Engineer: What is the target?

Analyst: A polyubiquitin-like protein from jawed vertebrates, possibly just one domain of it. The site is mostly a face of strands with adjoining loops. Every structure and binding effect here is a computed prediction, not a measurement.

Engineer: The target sequence is: MILQVKFMTGDIVPLEINPSIQVSALKTLIYEKTKVPVYQQRLVIQNGNTQELKDNKRLSDYCVSPSNTVMLIVKNEERMQIFLQNDKGKLSTYDVRPSQSVEEFKAQVQRQERVPVNQQRLMYEGKQLEDGRLLADYNIQPESTIFLLLRLRGGSL

The starting binder, a 64-residue minibinder, is: NRRDAIRIFRRLIRRASRTEAEQAEIMLRRHEARERNAGSPEEIREIMNDFIQQLSAFLVLMSQ

Computed backbone of the complex, before any changes:
Amino acid sequence: MILQVKFMTGDIVPLEINPSIQVSALKTLIYEKTKVPVYQQRLVIQNGNTQELKDNKRLSDYCVSPSNTVMLIVKNEERMQIFLQNDKGKLSTYDVRPSQSVEEFKAQVQRQERVPVNQQRLMYEGKQLEDGRLLADYNIQPESTIFLLLRLRGGSL
Amino acid sequence: NRRDAIRIFRRLIRRASRTEAEQAEIMLRRHEARERNAGSPEEIREIMNDFIQQLSAFLVLMSQ
Repeated sequence: MILQVKFMTGDIVPLEINPSIQVSALKTLIYEKTKVPVYQQRLVIQNGNTQELKDNKRLSDYCVSPSNTVMLIVKNEERMQIFLQNDKGKLSTYDVRPSQSVEEFKAQVQRQERVPVNQQRLMYEGKQLEDGRLLADYNIQPESTIFLLLRLRGGSL
Repeated sequence: NRRDAIRIFRRLIRRASRTEAEQAEIMLRRHEARERNAGSPEEIREIMNDFIQQLSAFLVLMSQ
């Protein structure tokens, strides 16, 4: 189906989607197309009453037709709490802004874990966090876990 | 009614965070421009329906 994503400003972004898509996955597609971070997205429909779409539901759980329109409201950026698991399994808590750089996050990790930045390999959902990117570029969720691995000596360029 | 809805919306804009308030202000200015340029009763009804839907969505999020 073609879903019409309508911003509060009036702009409309069409998405081709399967109606059985989970709302969390829908928000990821919206992020890919619009660069609005998933945690800043609130999706609302009008189907006789006004309802917010919940992440753990499918789009098909809501009566979106016949208009096939959802309204996107962008929340203010807020700090979020995430976890870091080190190579020994220890879990630590970090207060971050999604808009902060990977470099800034690596500096936080160095201060708290006492691991030099040049030895850090940070993994989220199978992707390595790279300098020159923002945390938001990886769609990191609140209360999710980033894995700290140590760089292998002599094994990479 | 329309005047009361606009008054309520402006009060909510003052209380909203910066990102939410900026979106709502753009929406309100766009609504006012559409009203001024409406040429038929059908256009006016469509414009008002859009405005009420946007206001309802904003109210739901601000009530949380």

How do they meet?

Analyst: The binder's second helix lies along target M8 to G10 and V74 to N76. Its third helix covers hydrophobic target residues V44, M71 and I73, with polar contacts around the edge. Each mutant is compared with the parent, the best design so far.

Engineer: What does Q23K do to the binder?

Analyst: It is predicted to be very harmful. Binder Q23 packs against target M8 and V74 and hydrogen-bonds to the V74 backbone. The mutant has no reliable docked position, perhaps because charged lysine poorly replaces a neutral amide beside hydrophobic groups.

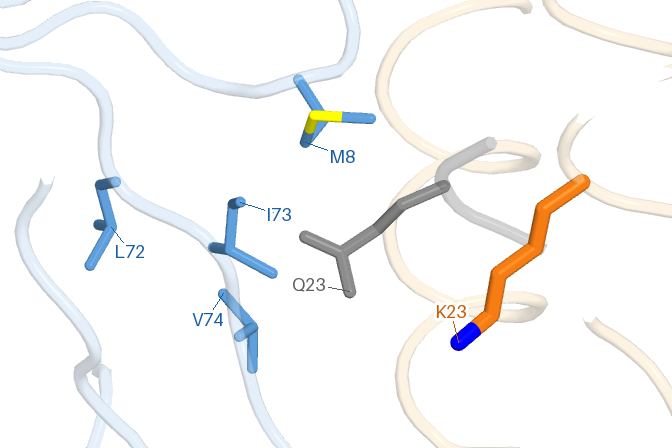
Q23K overlaid on the parent's pose near target M8, I73 and V74, with the old side chain gray, the new one orange and target residues blue. Here and below, any dashes link polar atoms that lie close in one sampled model; the text goes by what most predictions agree on, which may be fewer bonds.

Engineer: And F9Y+R18K?

Analyst: That mutant is a poorer predicted binder. Binder F9 only grazes target M8, and binder R18 only grazes target N76. Such light contacts don't explain why the docking becomes uncertain.

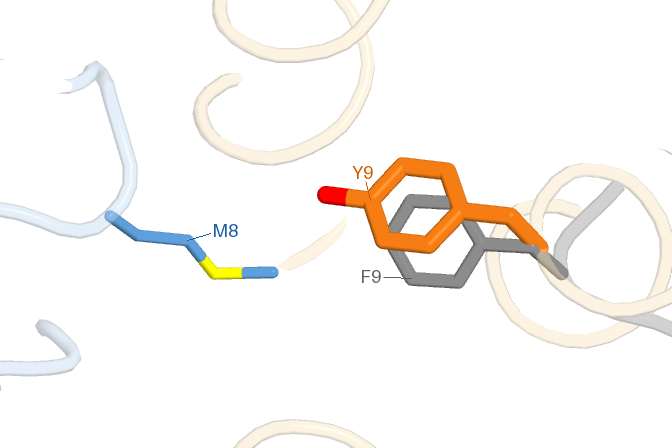
F9Y beside target M8.

Engineer: What about R30Y+L61Q?

Analyst: The pair is expected to reduce affinity sharply. Binder R30 rests on target G10, and binder L61 on target R42, V44 and I73. No convincing complex emerges. Glutamine may suit that largely hydrophobic patch badly, but the changes can't be separated.

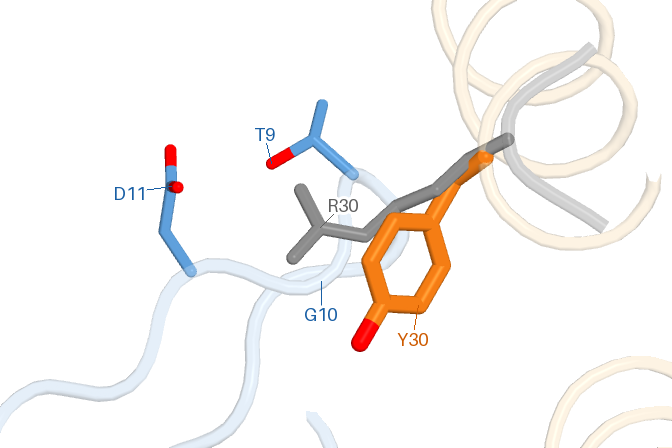
R30Y overlaid on the parent's pose near target T9, G10 and D11.

Engineer: How does S17P fare?

Analyst: It is predicted to boost binding. Like serine, proline packs against target N76, while binder E20 gains contact with N76 and binder Q23 with target T9. Proline restricts the backbone, so it may steady the loop leading into the second helix. This mutant becomes the parent.

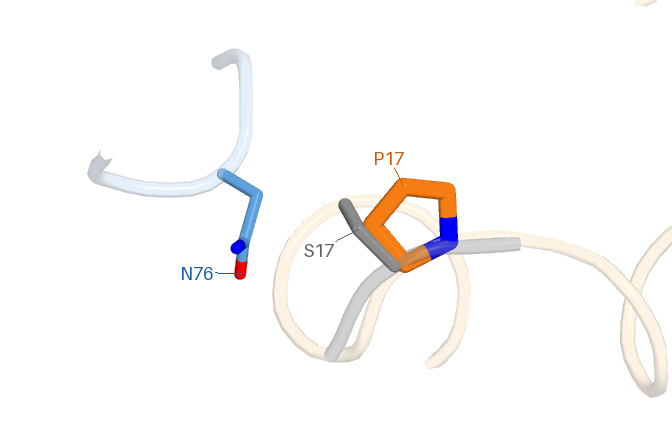
S17P beside target N76.

Engineer: What comes of F9V+R18Y?

Analyst: It is expected to hurt badly. In this parent, binder F9 packs against target M8, while binder R18 still just brushes target N76. The mutant's placement is uncertain. Valine may be too short to reach M8, though the tyrosine could also be responsible.

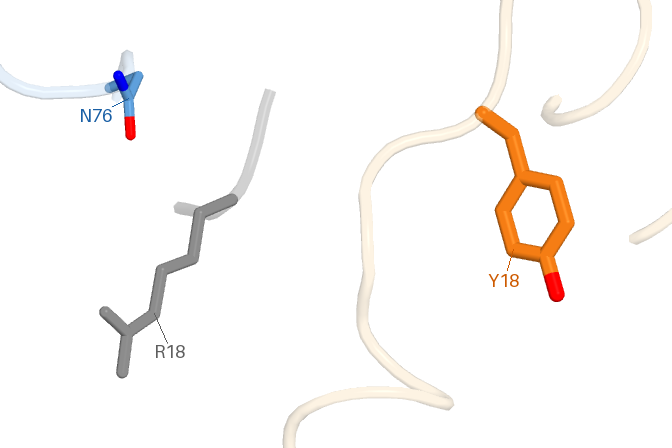
R18Y overlaid on the parent's pose near target N76.

Engineer: And R18Y+Q53L?

Analyst: This is a far poorer predicted binder. Binder Y18 hardly reaches target N76. Binder L53 keeps the packing on target Q46 but loses the backbone hydrogen bond to it. Elsewhere, binder F9 leaves target M8 and binder Q23 leaves target T9, although binder E20 and L61 gain contacts with target K75 and E52, respectively. Neither change can be singled out.

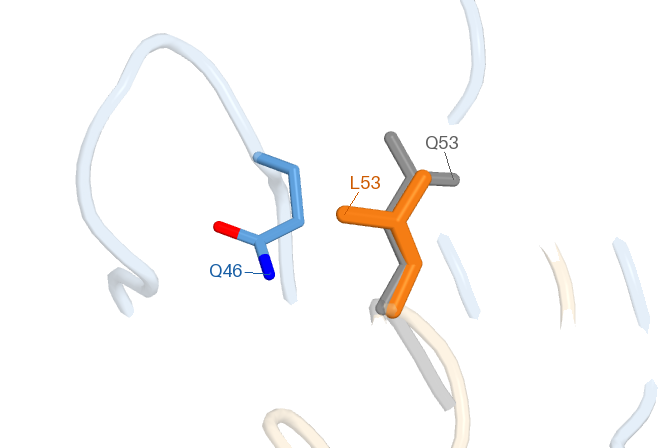
Q53L beside target Q46.

Engineer: What happens with Q54R?

Analyst: It is expected to enhance affinity. The parent's glutamine packs against target M71. Arginine keeps that, adds packing on target M8 and hydrogen-bonds to the target backbone at F7 and M8. Its reach and hydrogen-bond donors apparently outweigh the like charge of nearby target K6 and the loss of binder F9's contact with M8. The change is carried forward.

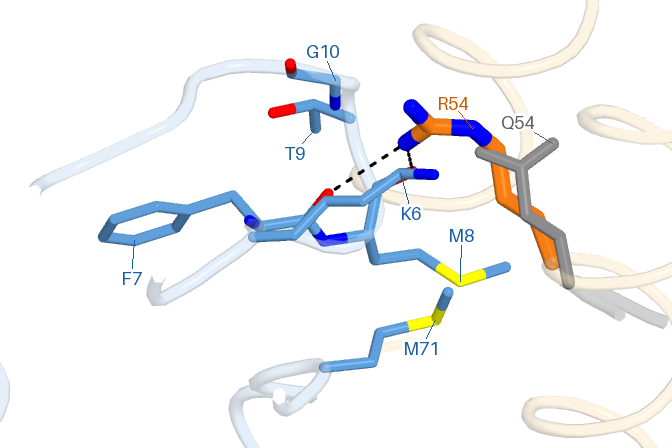
Q54R among target K6, F7, M8 and M71.

Engineer: How about A24G+V60F?

Analyst: Together they are predicted to be helpful. Binder position 24 has no lasting target contact either way. Binder V60 packs only on target T50, whereas phenylalanine spreads across T50, Q51 and E52. Binder R54 trades its bond to the target F7 backbone for one to T9, and binder Q53 stops packing on target Q46. The broad ring is a plausible cause, though it isn't isolated. Both changes join the parent.

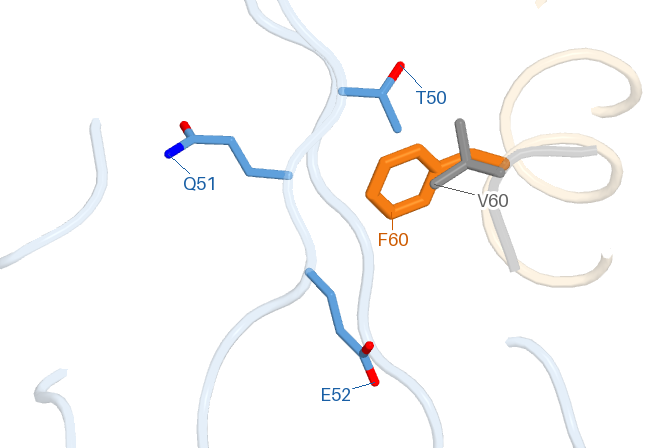
V60F beside target T50, Q51 and E52.

Engineer: What does E20Q do?

Analyst: It is predicted to diminish binding greatly. Binder E20 packs on target K75 and N76, forms a salt bridge with K75 and hydrogen-bonds to the N76 backbone. Glutamine keeps that hydrogen bond and the K75 packing, but loses the salt bridge and the N76 packing. With the shape so similar, the missing charge is the likely cause.

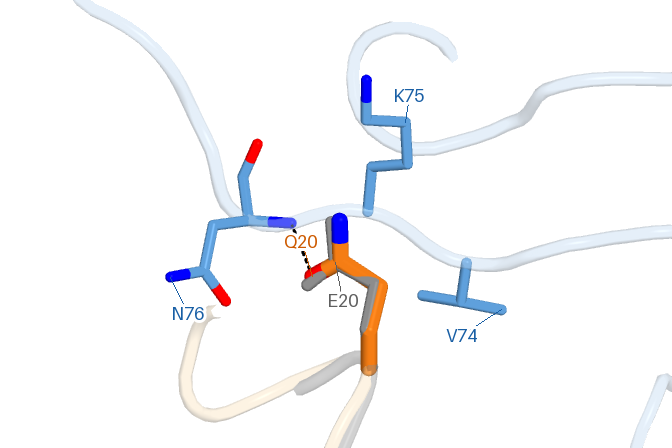
E20Q near target V74, K75 and N76.

Engineer: And A57L?

Analyst: That is expected to hurt considerably. Binder A57 sits against target V44 and M71. Leucine keeps M71 but exchanges V44 for target Q46. Binder R54 loses target M71 and its bond to T9, and binder E20 loses its salt bridge. The larger side chain probably pushes the helix out of place.

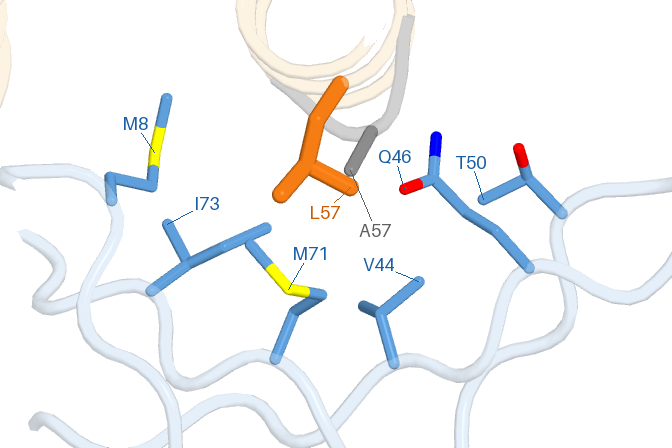
A57L among target V44, Q46 and M71.

Engineer: What about E20D+F60E?

Analyst: The combination is predicted to be very harmful, and no dependable pose is found. Aspartate keeps the charge but may be too short to bond with both target K75 and N76. Glutamate replaces the ring lying across target T50 to E52 and could repel E52. Either might be responsible.

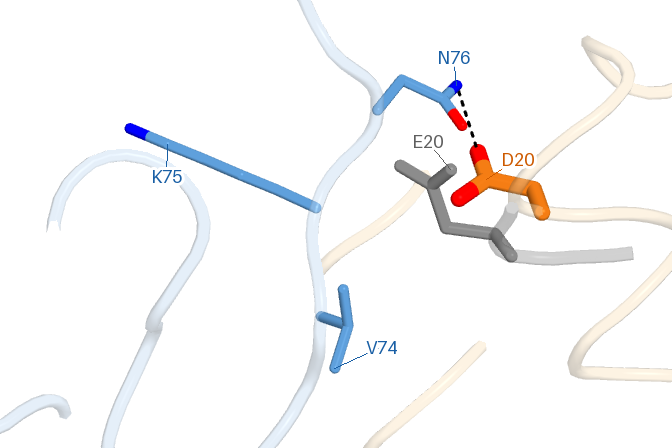
E20D near target V74, K75 and N76.

Engineer: How does E20K+M62H fare?

Analyst: It is a much poorer predicted binder, with uncertain docking. Lysine replaces the salt-bridge partner of target K75 with a like charge, which probably repels it. Binder M62 only skims K75, but a contribution from histidine can't be excluded.

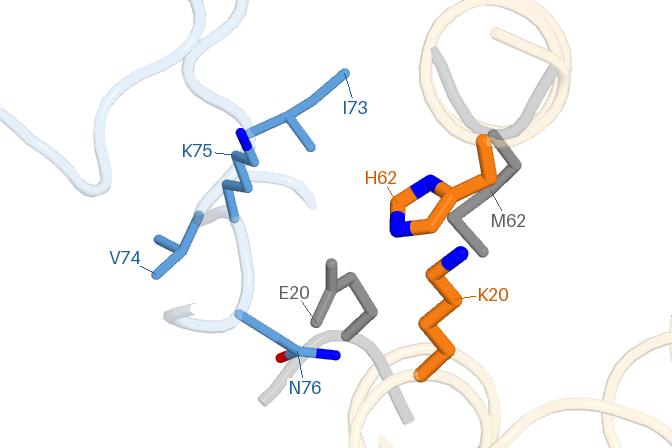
E20K+M62H near target I73, V74, K75 and N76.

Engineer: And E20L?

Analyst: Leucine is expected to reduce affinity steeply. It loses glutamate's salt bridge and hydrogen bond and makes only glancing contact with target M8, I73, V74 and N76. Binder P17 also comes off N76. These polar bonds seem to help hold this end of the helix.

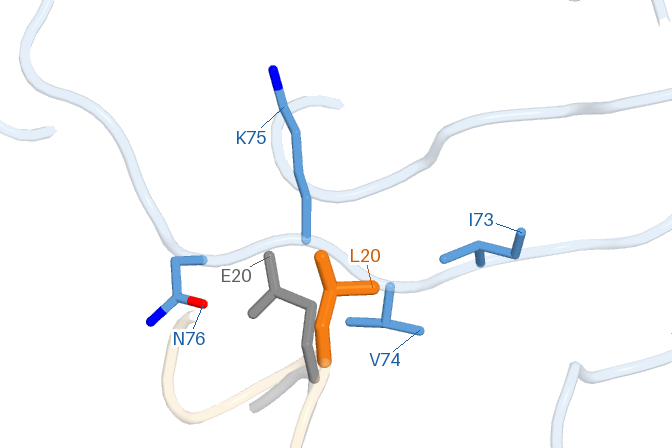
E20L near target I73, V74, K75 and N76.

Engineer: What comes of F9W+F58Y?

Analyst: This mutant is a better predicted binder. Binder F9 has no persistent target contact in the parent, whereas tryptophan reaches target M8. Binder Y58 keeps phenylalanine's packing on M8 and adds target I73, and binder M62 settles against target K75. The larger aromatics may fill the interface more fully, though the credit can't be divided. Both are kept.

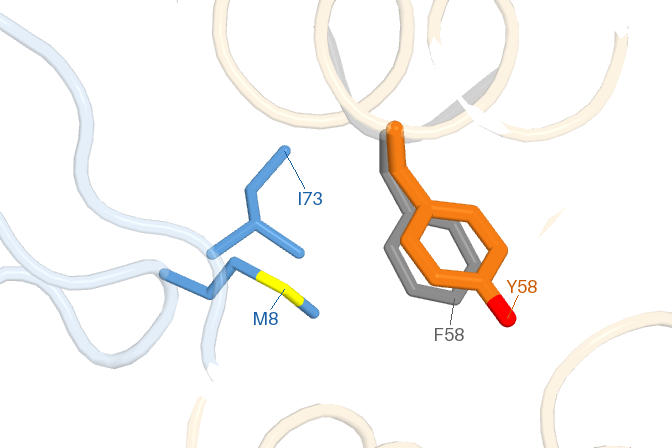
F58Y beside target M8 and I73.

Engineer: What about E20D+R30L?

Analyst: It is predicted to diminish binding severely. Binder R30 now hydrogen-bonds to the target T9 backbone and forms a salt bridge with target D11, and leucine can do neither. The change at 20 also shortens the side chain that pairs with target K75. The pose becomes unreliable, and either change could explain that.

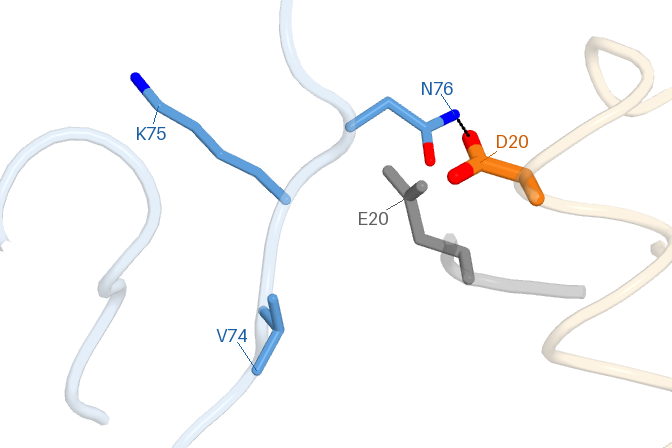
E20D near target V74, K75 and N76.

Engineer: What does E20M do?

Analyst: It is expected to hurt greatly. Methionine packs on target I73 and K75 but loses glutamate's salt bridge and its bond to target N76. Binder Q23 and Y58 both leave target M8, and Y58 also leaves I73. Length without charge appears insufficient.

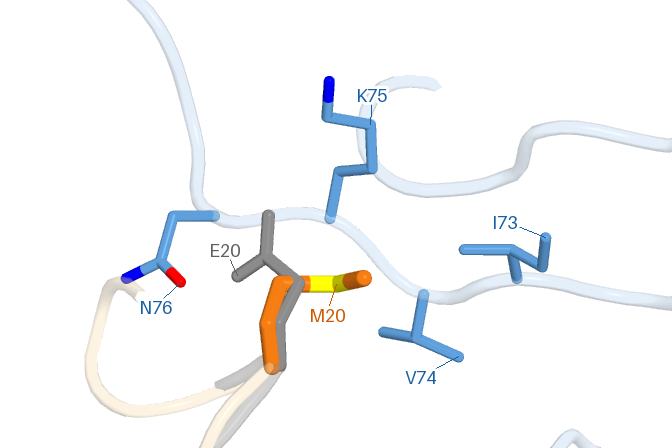
E20M near target I73, V74, K75 and N76.

Engineer: And E20A+F60L?

Analyst: That pair is predicted to be strongly harmful, leaving no trustworthy pose. Alanine cannot make glutamate's bonds to target K75 and N76, and leucine offers less surface than phenylalanine to target T50, Q51 and E52. Other results at 20 suggest alanine could be enough, so leucine's effect is unclear.

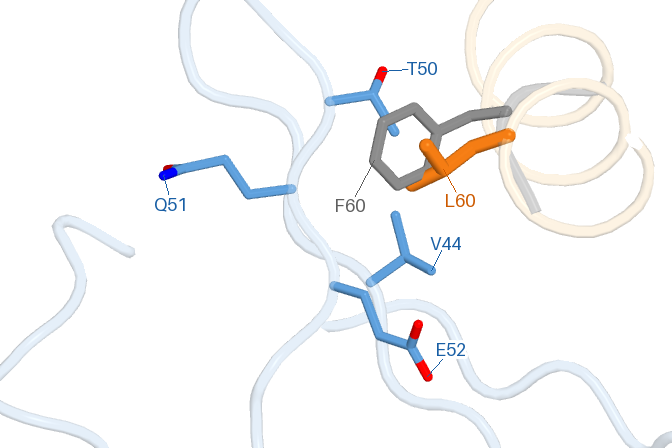
F60L near target T50, Q51 and E52.

Engineer: How about R30S+L61K?

Analyst: It is expected to reduce affinity substantially, and its docking is uncertain. Serine is too short and uncharged to copy arginine's bonds to target T9 and D11. Binder L61 packs on target R42, E52 and I73, where lysine might pair with E52 but could be repelled by R42. The two effects aren't separable.

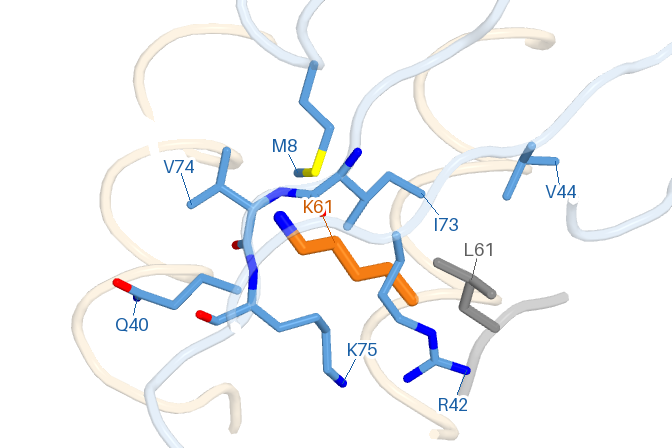
L61K overlaid on the parent's pose near target R42, V44 and I73.

Engineer: Which design is best overall?

Analyst: The one carrying F9W+S17P+A24G+Q54R+V60F+F58Y. It is a far better predicted binder than the start, and its modelled interface is confident.

Its sequence is: NRRDAIRIWRRLIRRAPRTEAEQGEIMLRRHEARERNAGSPEEIREIMNDFIQRLSAYLFLMSQ

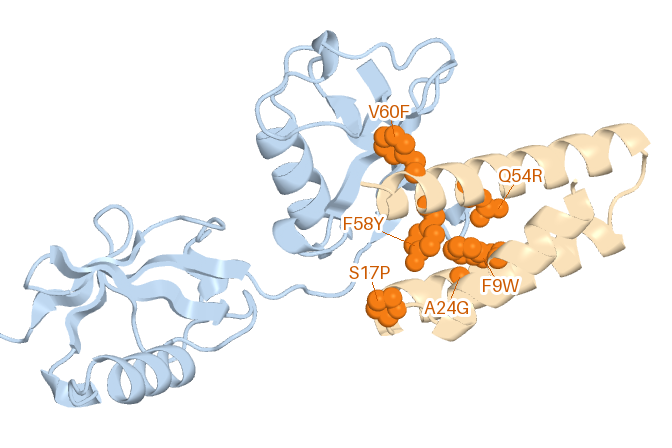
The final complex, with the target pale blue, the binder pale orange and side chains that differ from the start as orange spheres.

Engineer: So what does this target want from a binder?

Analyst: The predictions favor glutamate at binder 20 to engage target K75 and N76, with proline at 17 nearby. They favor glutamine at 23 against target V74, arginine at 54 bonding to the target backbone at M8 and T9, and a small side chain at 57 over target V44 and M71.

Less certainly, because the changes came in pairs, they favor large aromatics at binder 9 and 58 around target M8, phenylalanine at 60 across target T50 to E52, arginine at 30 facing target D11, and leucine at 61 against target I73.

They argue against removing or reversing the charge at binder 20, lysine at 23 and extra bulk at 57, and more tentatively against polar replacements at 61.